# Nanobody mutations at the interface with a Nonomuraea ricin B lectin domain-containing protein

The target is a ricin B lectin domain-containing protein from Nonomuraea.

Target sequence: MLERVLTMTVATAATLALAAAPARAGDGPWEKARYDAREGSVLVDADRKRITVCDKLRDGTAVRAEYTTTRDQAWTAQAPQGGCRTRRTWLTRITGFRLCTGHLNLGRIAWDGCRHRVKTPDSGRARHHRPFGGSPGE

Starting nanobody, numbered sequentially along the chain: QVQLQESGGGLVQPGGSLRLSCAASGFTISDYAMSWVRQAPGEGREWVSSIFSKGGYTYYADSVKGRFTIARDNVKNTLYLLMDSLKSDDTAVYYCARHEGEEEFSSWGQGTQVTVSS

Folding the sequences together gives this model.
């Protein structure tokens, strides 16, 4: 019994590790939305109020998320080299994003392009918090 | 270089009005969400008002709703805060700020003092 469980666990773990990155991107509207690539990743939380972009490489590759929100707003968030950056919304919700990559050139970033946009429809479960006083729209 | 310079503060009686200006240079003000934030002596910063880059959406703290108006002049590259019915609680240094994200600011002005004497 123990040997069969260990054998299945090892085979399953190896298979899941190889398939983990792209299979988890763009989960349903009530779940986190993720896009993983070799250069970096983007994660939008289920409430559509938080986006995290990470740079996976330390080779001078630059990584940013370009994201849209309700109220027709568009933003960018650039990851630090080999690290992550999180942005929060307050008055809006994230409606989509795309991962963009670039490289350092003469002390500036030359942006090379962006992957396909991932839509993040509103889950309807989360309420936004108020880090400041006041009400949206009034 | 990105610069923001506030002006128009001063001493005013309760019930009075002021118009604050924030001249922007080094960027086009209409491309960014902009805010006014104030800080009373010995207190933390308090958000006052925001205007979004698209759609002209404006937002106000409950403490100033109906009394303050945020506006933007894209030709002059200037943000305004029109303050009416001023109260002693409005006494603060007022800063304009450019957003980098909805909750994040990339640049601040030096501030302009507003004093409402009772």

All structures and outcomes here are computed predictions, not measurements, and real binding may differ.

## CDR3 and CDR2 against the target's strands and loops

Following H99R+E104W, predicted binding is greatly reduced relative to the starting design, which serves as the reference. In the reference, binder His99 rests against target Trp75, and binder Glu104 forms a salt bridge with target Arg87. The variant has no reliable bound position. Removing an acid and adding a positive charge plausibly suits this arginine-bearing surface poorly, although the effects of the two mutations cannot be separated.

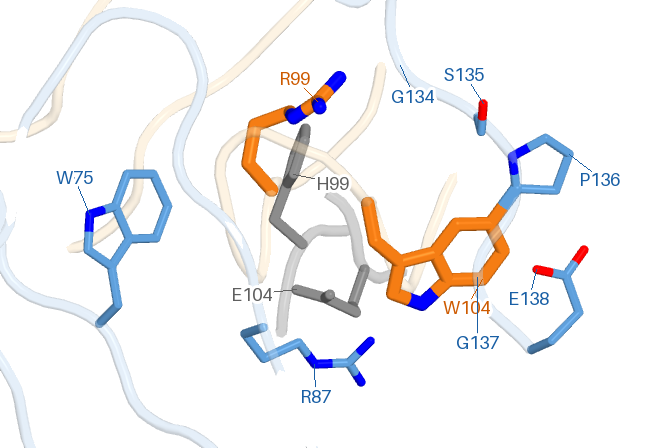
H99R+E104W with target Trp75, Arg87 and Gly134 to Glu138; old side chains are gray, new ones orange and target residues blue. Here and below, any dashes link polar atoms that lie close in one sampled model; the discussion ignores those that don't recur across predictions.

Predicted affinity for F52G+T58R is severely compromised. Binder Phe52 lies against target Arg71, Gln73, Leu91 and Thr92, whereas binder Thr58 only grazes target Gly137. The mutated nanobody cannot be placed with confidence. Losing the whole side chain at the better-connected position is the likelier cause, but the added arginine may contribute.

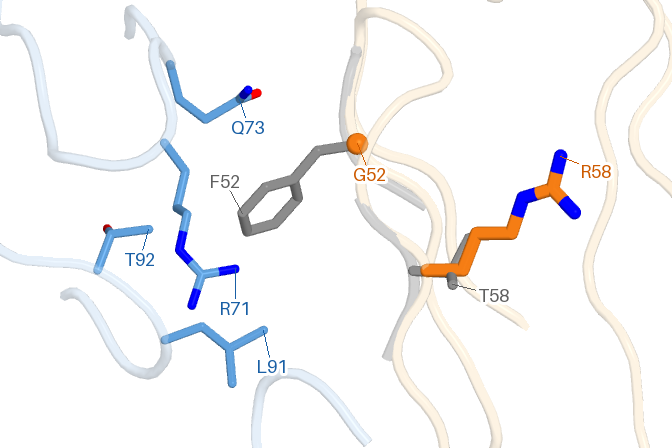
F52G+T58R, laid onto the reference pose, with target Arg71, Gln73, Leu91 and Thr92.

The E103P variant is dropped, as it is expected to bind worse. Binder Glu103 sits along target Arg88, Thr89 and Trp90, and with proline the binding mode becomes uncertain. Proline restricts the backbone and lacks an amide hydrogen, either of which could keep CDR3 from fitting this stretch.

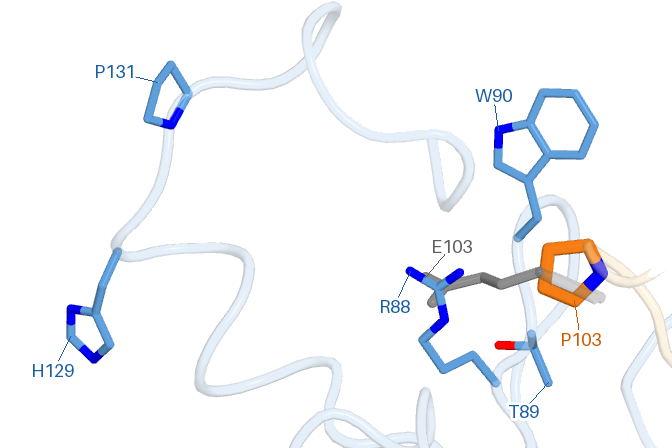
E103P with target Arg88, Thr89, Trp90, His129 and Pro131.

Modelled binding with G101L worsens sharply. Binder Gly101 makes only glancing contact with target Tyr67 and Trp75, and leucine yields no dependable complex. The sparse contact therefore need not mark a cavity to fill. The loop may lack room for a side chain, or may need backbone angles that only glycine adopts easily.

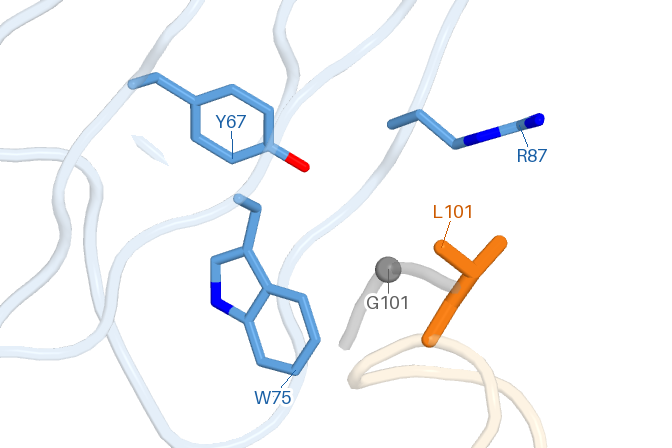
G101L with target Tyr67, Trp75 and Arg87.

## CDR2 around target Gln73 and Leu91

Versus the reference, the S53L+H99L variant is predicted to be the weaker binder. Binder Ser53 hydrogen-bonds to target Gln73 through both backbone and side chain, while binder His99 meets target Trp75. The leucines remove a hydroxyl and an aromatic ring, and no convincing bound arrangement emerges. Crowding at position 53 or poorer packing at position 99 could be responsible.

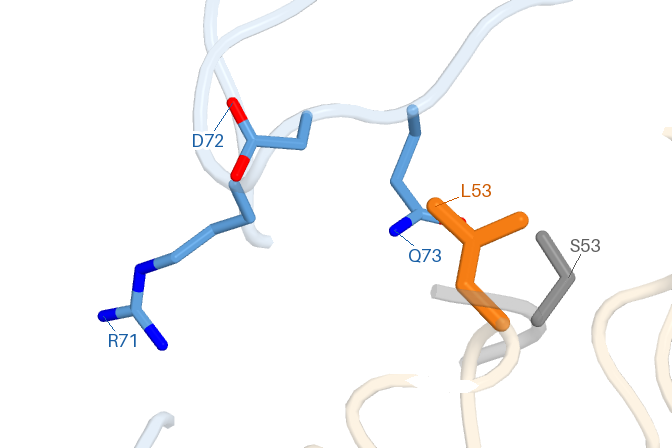
S53L, laid onto the reference pose, with target Arg71, Asp72 and Gln73.

S53A is expected to be roughly neutral for binding, and the reference is unchanged. Binder Ala53 gives up the hydrogen bonds to target Gln73 and hardly reaches that residue. The nanobody shifts, bringing its Lys54 against target Asp72 and its Glu102 against target Trp75. These gains may offset the loss.

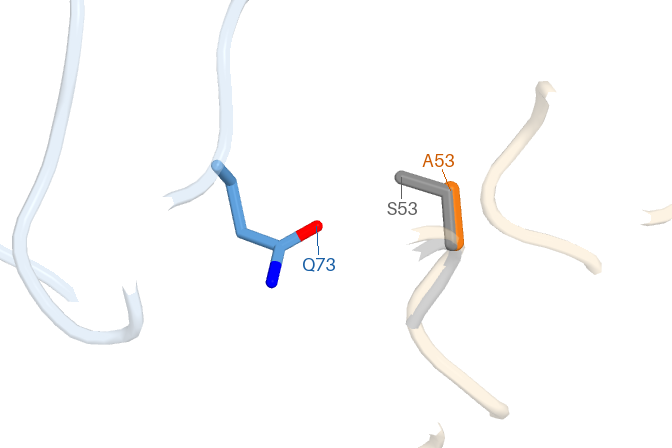
S53A with target Gln73, the earlier binder laid onto the new pose.

Following F52L, predicted binding is enhanced, and this variant becomes the reference. Binder Leu52 keeps the contacts with target Arg71 and Gln73 but no longer reaches Leu91 or Thr92. Binder Glu102 meanwhile trades packing against target Trp90 for Trp75. A smaller hydrophobic side chain may let the neighbouring loops settle better, although the contacts alone do not explain the gain.

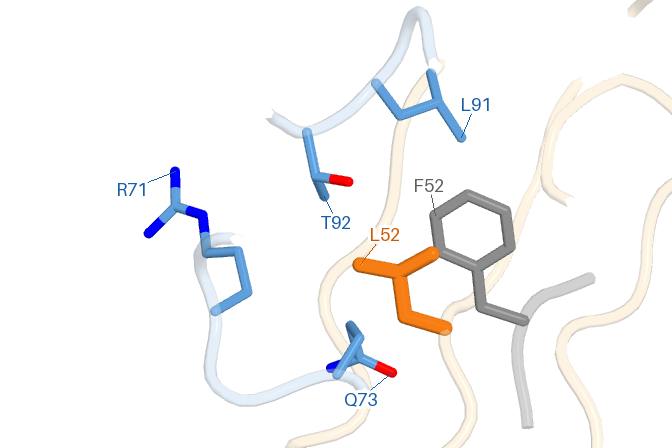
F52L with target Arg71, Gln73, Leu91 and Thr92.

Computed affinity for S50T+S53A is improved, and both mutations join F52L in the reference. Binder Ser50 only brushes target Leu91, whereas Thr50, with its extra methyl group, packs against it. The pose shifts, and binder Ala53 retains a backbone hydrogen bond to target Gln73. Since S53A alone is about neutral, Thr50 is the likelier source of the gain, though that comparison has Phe52 in place.

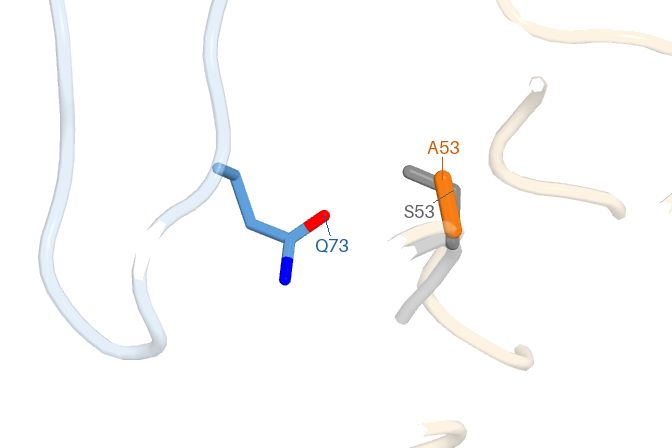
S53A with target Gln73.

## The binding loops at target Arg71, Trp75 and Leu91

The Y57L+G101I variant is set aside, with far poorer predicted binding. In the reference, binder Tyr57 lies against target Arg71, and binder Gly101 skims target Trp75. The variant's placement is unresolved. The result resembles that of G101L, suggesting that bulk at position 101 could suffice, but loss of the tyrosine ring may add to it.

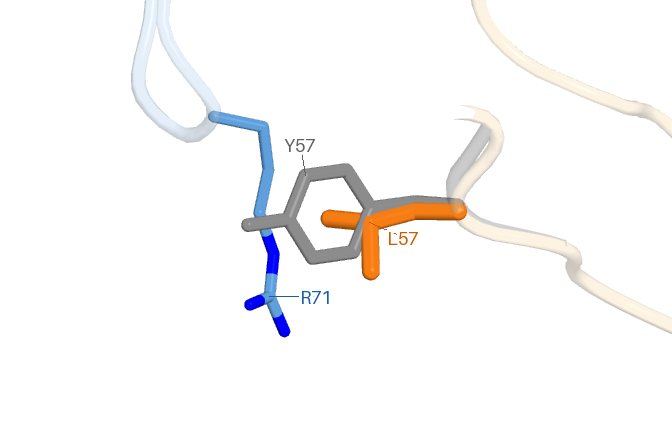
Y57L, laid onto the reference pose, with target Arg71.

Predicted binding with L52F+E103G worsens. The restored binder Phe52 regains target Leu91 and Thr92, but the pose moves and binder Thr50 loses its contact with Leu91. Binder Gly103 keeps little of the glutamate's packing against target Arg88 and Trp90. Reversing the favorable F52L mutation could account for the decline, so the effect of glycine itself remains unclear.

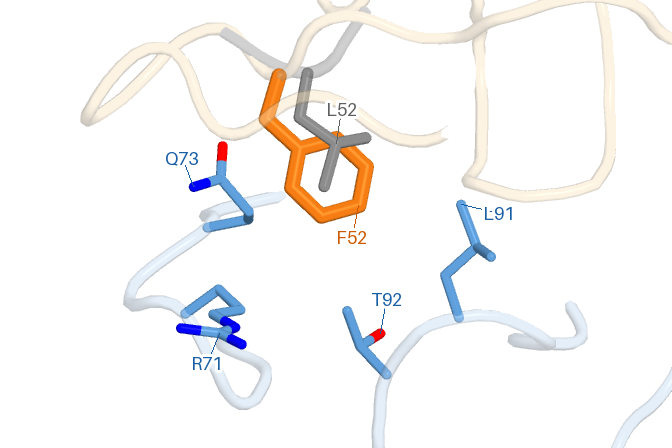
L52F with target Arg71, Gln73, Leu91 and Thr92.

Against the reference, the Y59D variant is modelled as the weaker binder. Aspartate still contacts target Leu91, as binder Tyr59 does, but a short, charged group is probably a poor partner for that hydrocarbon side chain. In the shifted pose, binder Leu52 and Tyr57 also reach target Leu91. Binder Lys54, however, loses both its packing against target Asp72 and its backbone hydrogen bond to Gln73.

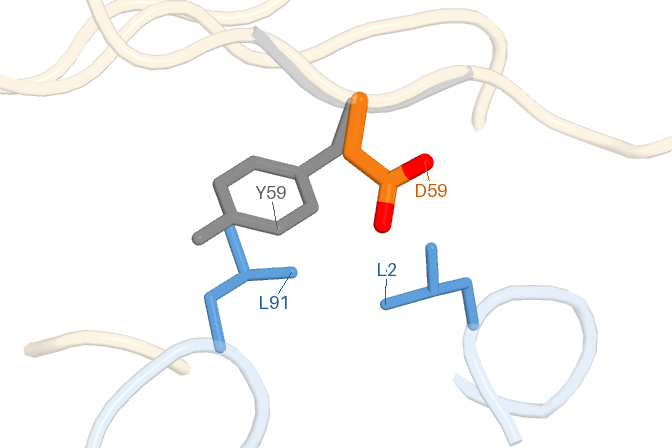
Y59D with target Leu2 and Leu91, the earlier binder laid onto the new pose.

A33Y is expected to be detrimental to binding. Binder Ala33, in CDR1, has only marginal contact with target Trp75, while tyrosine presses against both Gln73 and Trp75. The nanobody repositions, and its His99 and Glu102 lose their contacts with target Trp75. The new ring appears to displace CDR3 contacts worth more than those it adds.

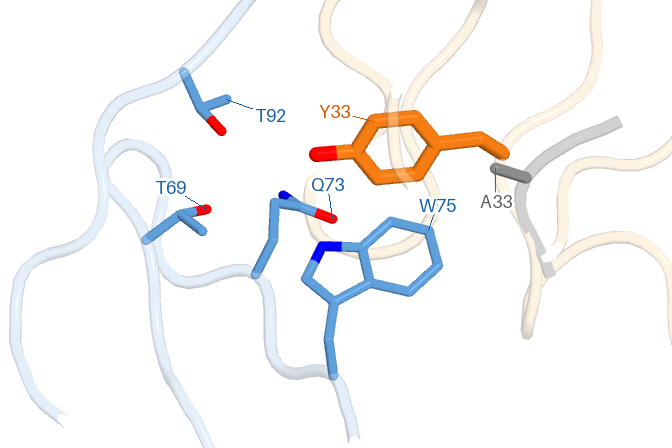
A33Y with target Thr69, Gln73, Trp75 and Thr92.

Following K54W+G101V, computed binding is greatly reduced. In the reference, binder Lys54 contacts target Asp72 and hydrogen-bonds through its backbone to Gln73, while binder Gly101 lies just within reach of target Trp75. No trustworthy pose is obtained for the variant. Replacing Gly101 again accompanies a large loss, although removing a positive charge beside an aspartate may also matter.

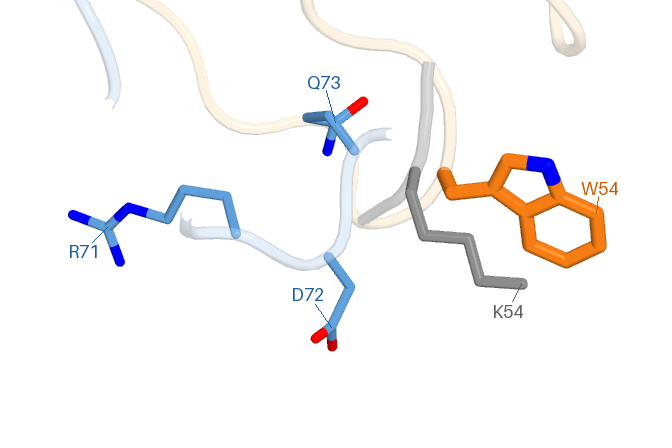
K54W, laid onto the reference pose, with target Arg71, Asp72 and Gln73.

Predicted affinity for Y57V is compromised. Binder Val57 still touches target Arg71, but it lacks the flat aromatic face that tyrosine can offer an arginine. The pose also moves, and binder Lys54 loses its backbone hydrogen bond to target Gln73. The ring may therefore help hold CDR2 in position.

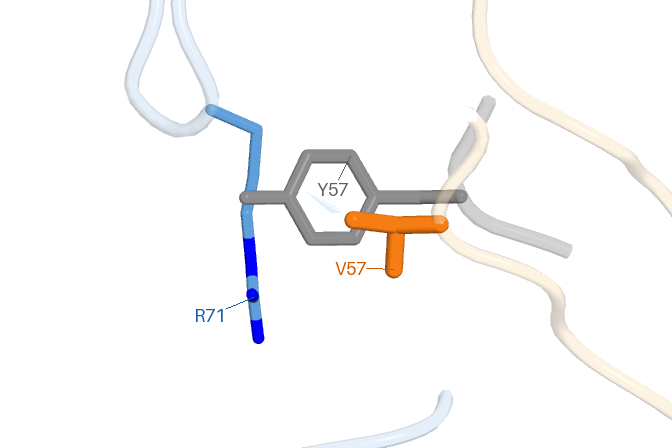
Y57V with target Arg71.

## The target segment from Arg87 to Leu91

The T50G variant is discarded, as it is predicted to bind far worse. Binder Thr50 rests on target Leu91, whereas glycine makes no consistent contact with the target. The nanobody shifts, and its His99 separates from target Trp75. This supports a packing role for threonine, although glycine may also loosen the nanobody's own structure.

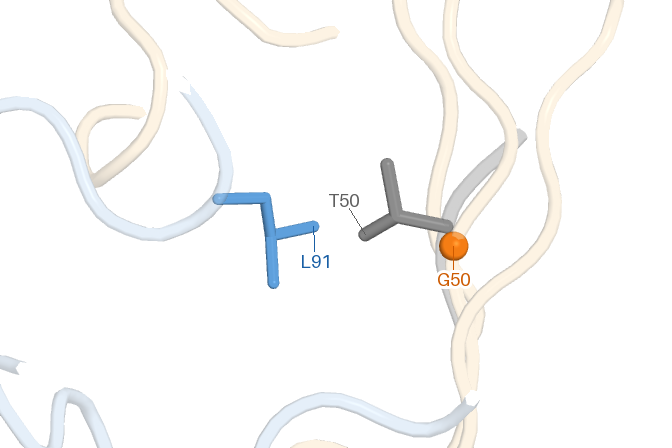
T50G with target Leu91.

Modelled binding with E103A improves, and the mutation is carried forward. Binder Glu103 lies against target Arg88 and Trp90. In an adjusted pose, Ala103 gives up Trp90, keeps Arg88 and forms a backbone-to-backbone hydrogen bond with it. Binder Glu104 also gains a hydrogen bond to the backbone of target Arg88. Alanine may let the two chains approach closely, without the constraint of proline or the flexibility of glycine.

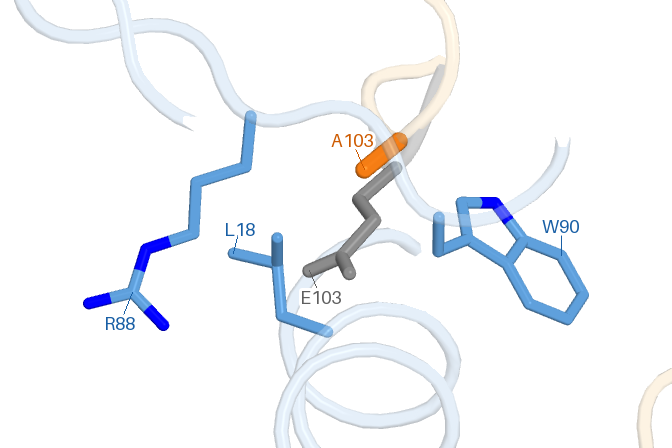
E103A with target Leu18, Arg88 and Trp90, the earlier binder laid onto the new pose.

## The complete interface

The best design carries S50T+F52L+S53A+E103A. It is predicted to bind far better than the starting nanobody, and its interface is modelled with confidence.

Final sequence: QVQLQESGGGLVQPGGSLRLSCAASGFTISDYAMSWVRQAPGEGREWVSTILAKGGYTYYADSVKGRFTIARDNVKNTLYLLMDSLKSDDTAVYYCARHEGEAEFSSWGQGTQVTVSS

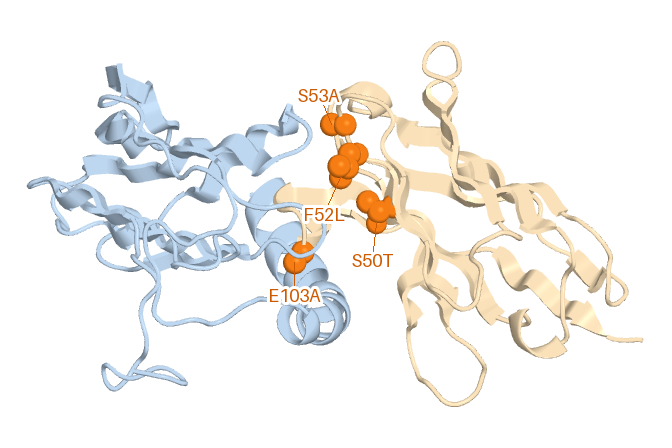
The final complex, with the target pale blue, the binder pale orange and side chains that differ from the start as orange spheres.

In CDR3, the predictions favor acidic residues interspersed with small ones. Binder Glu102 lies against target Trp75 and the Thr89 to Thr92 loop, hydrogen-bonding to that loop's backbone and to Thr92. Binder Glu100 forms a salt bridge with target Arg87. Neither glutamate is mutated in any variant, so their importance is inferred from contacts alone. Binder Glu104 engages target Arg87 and the Arg88 backbone, and binder His99 meets target Trp75. Between them, glycine is preferred at binder position 101 and alanine at 103.

In CDR2, the predictions favor moderately sized packing groups alongside retained aromatic rings. Binder Thr50 and Tyr59 cover target Leu91, next to where the binder's framework Trp47 meets target Trp90. Binder Leu52 and Tyr57 contact target Arg71, and the backbones of binder Ala53 and Lys54 hydrogen-bond to target Gln73.

On the binder, the predictions disfavor bulk at positions 33 and 101, proline at 103, glycine at 50, and short replacements for the tyrosines at 57 and 59. Larger side chains that touch more of the target, such as Phe52 or Tyr33, appear less useful than compact ones that let CDR2 and CDR3 seat together.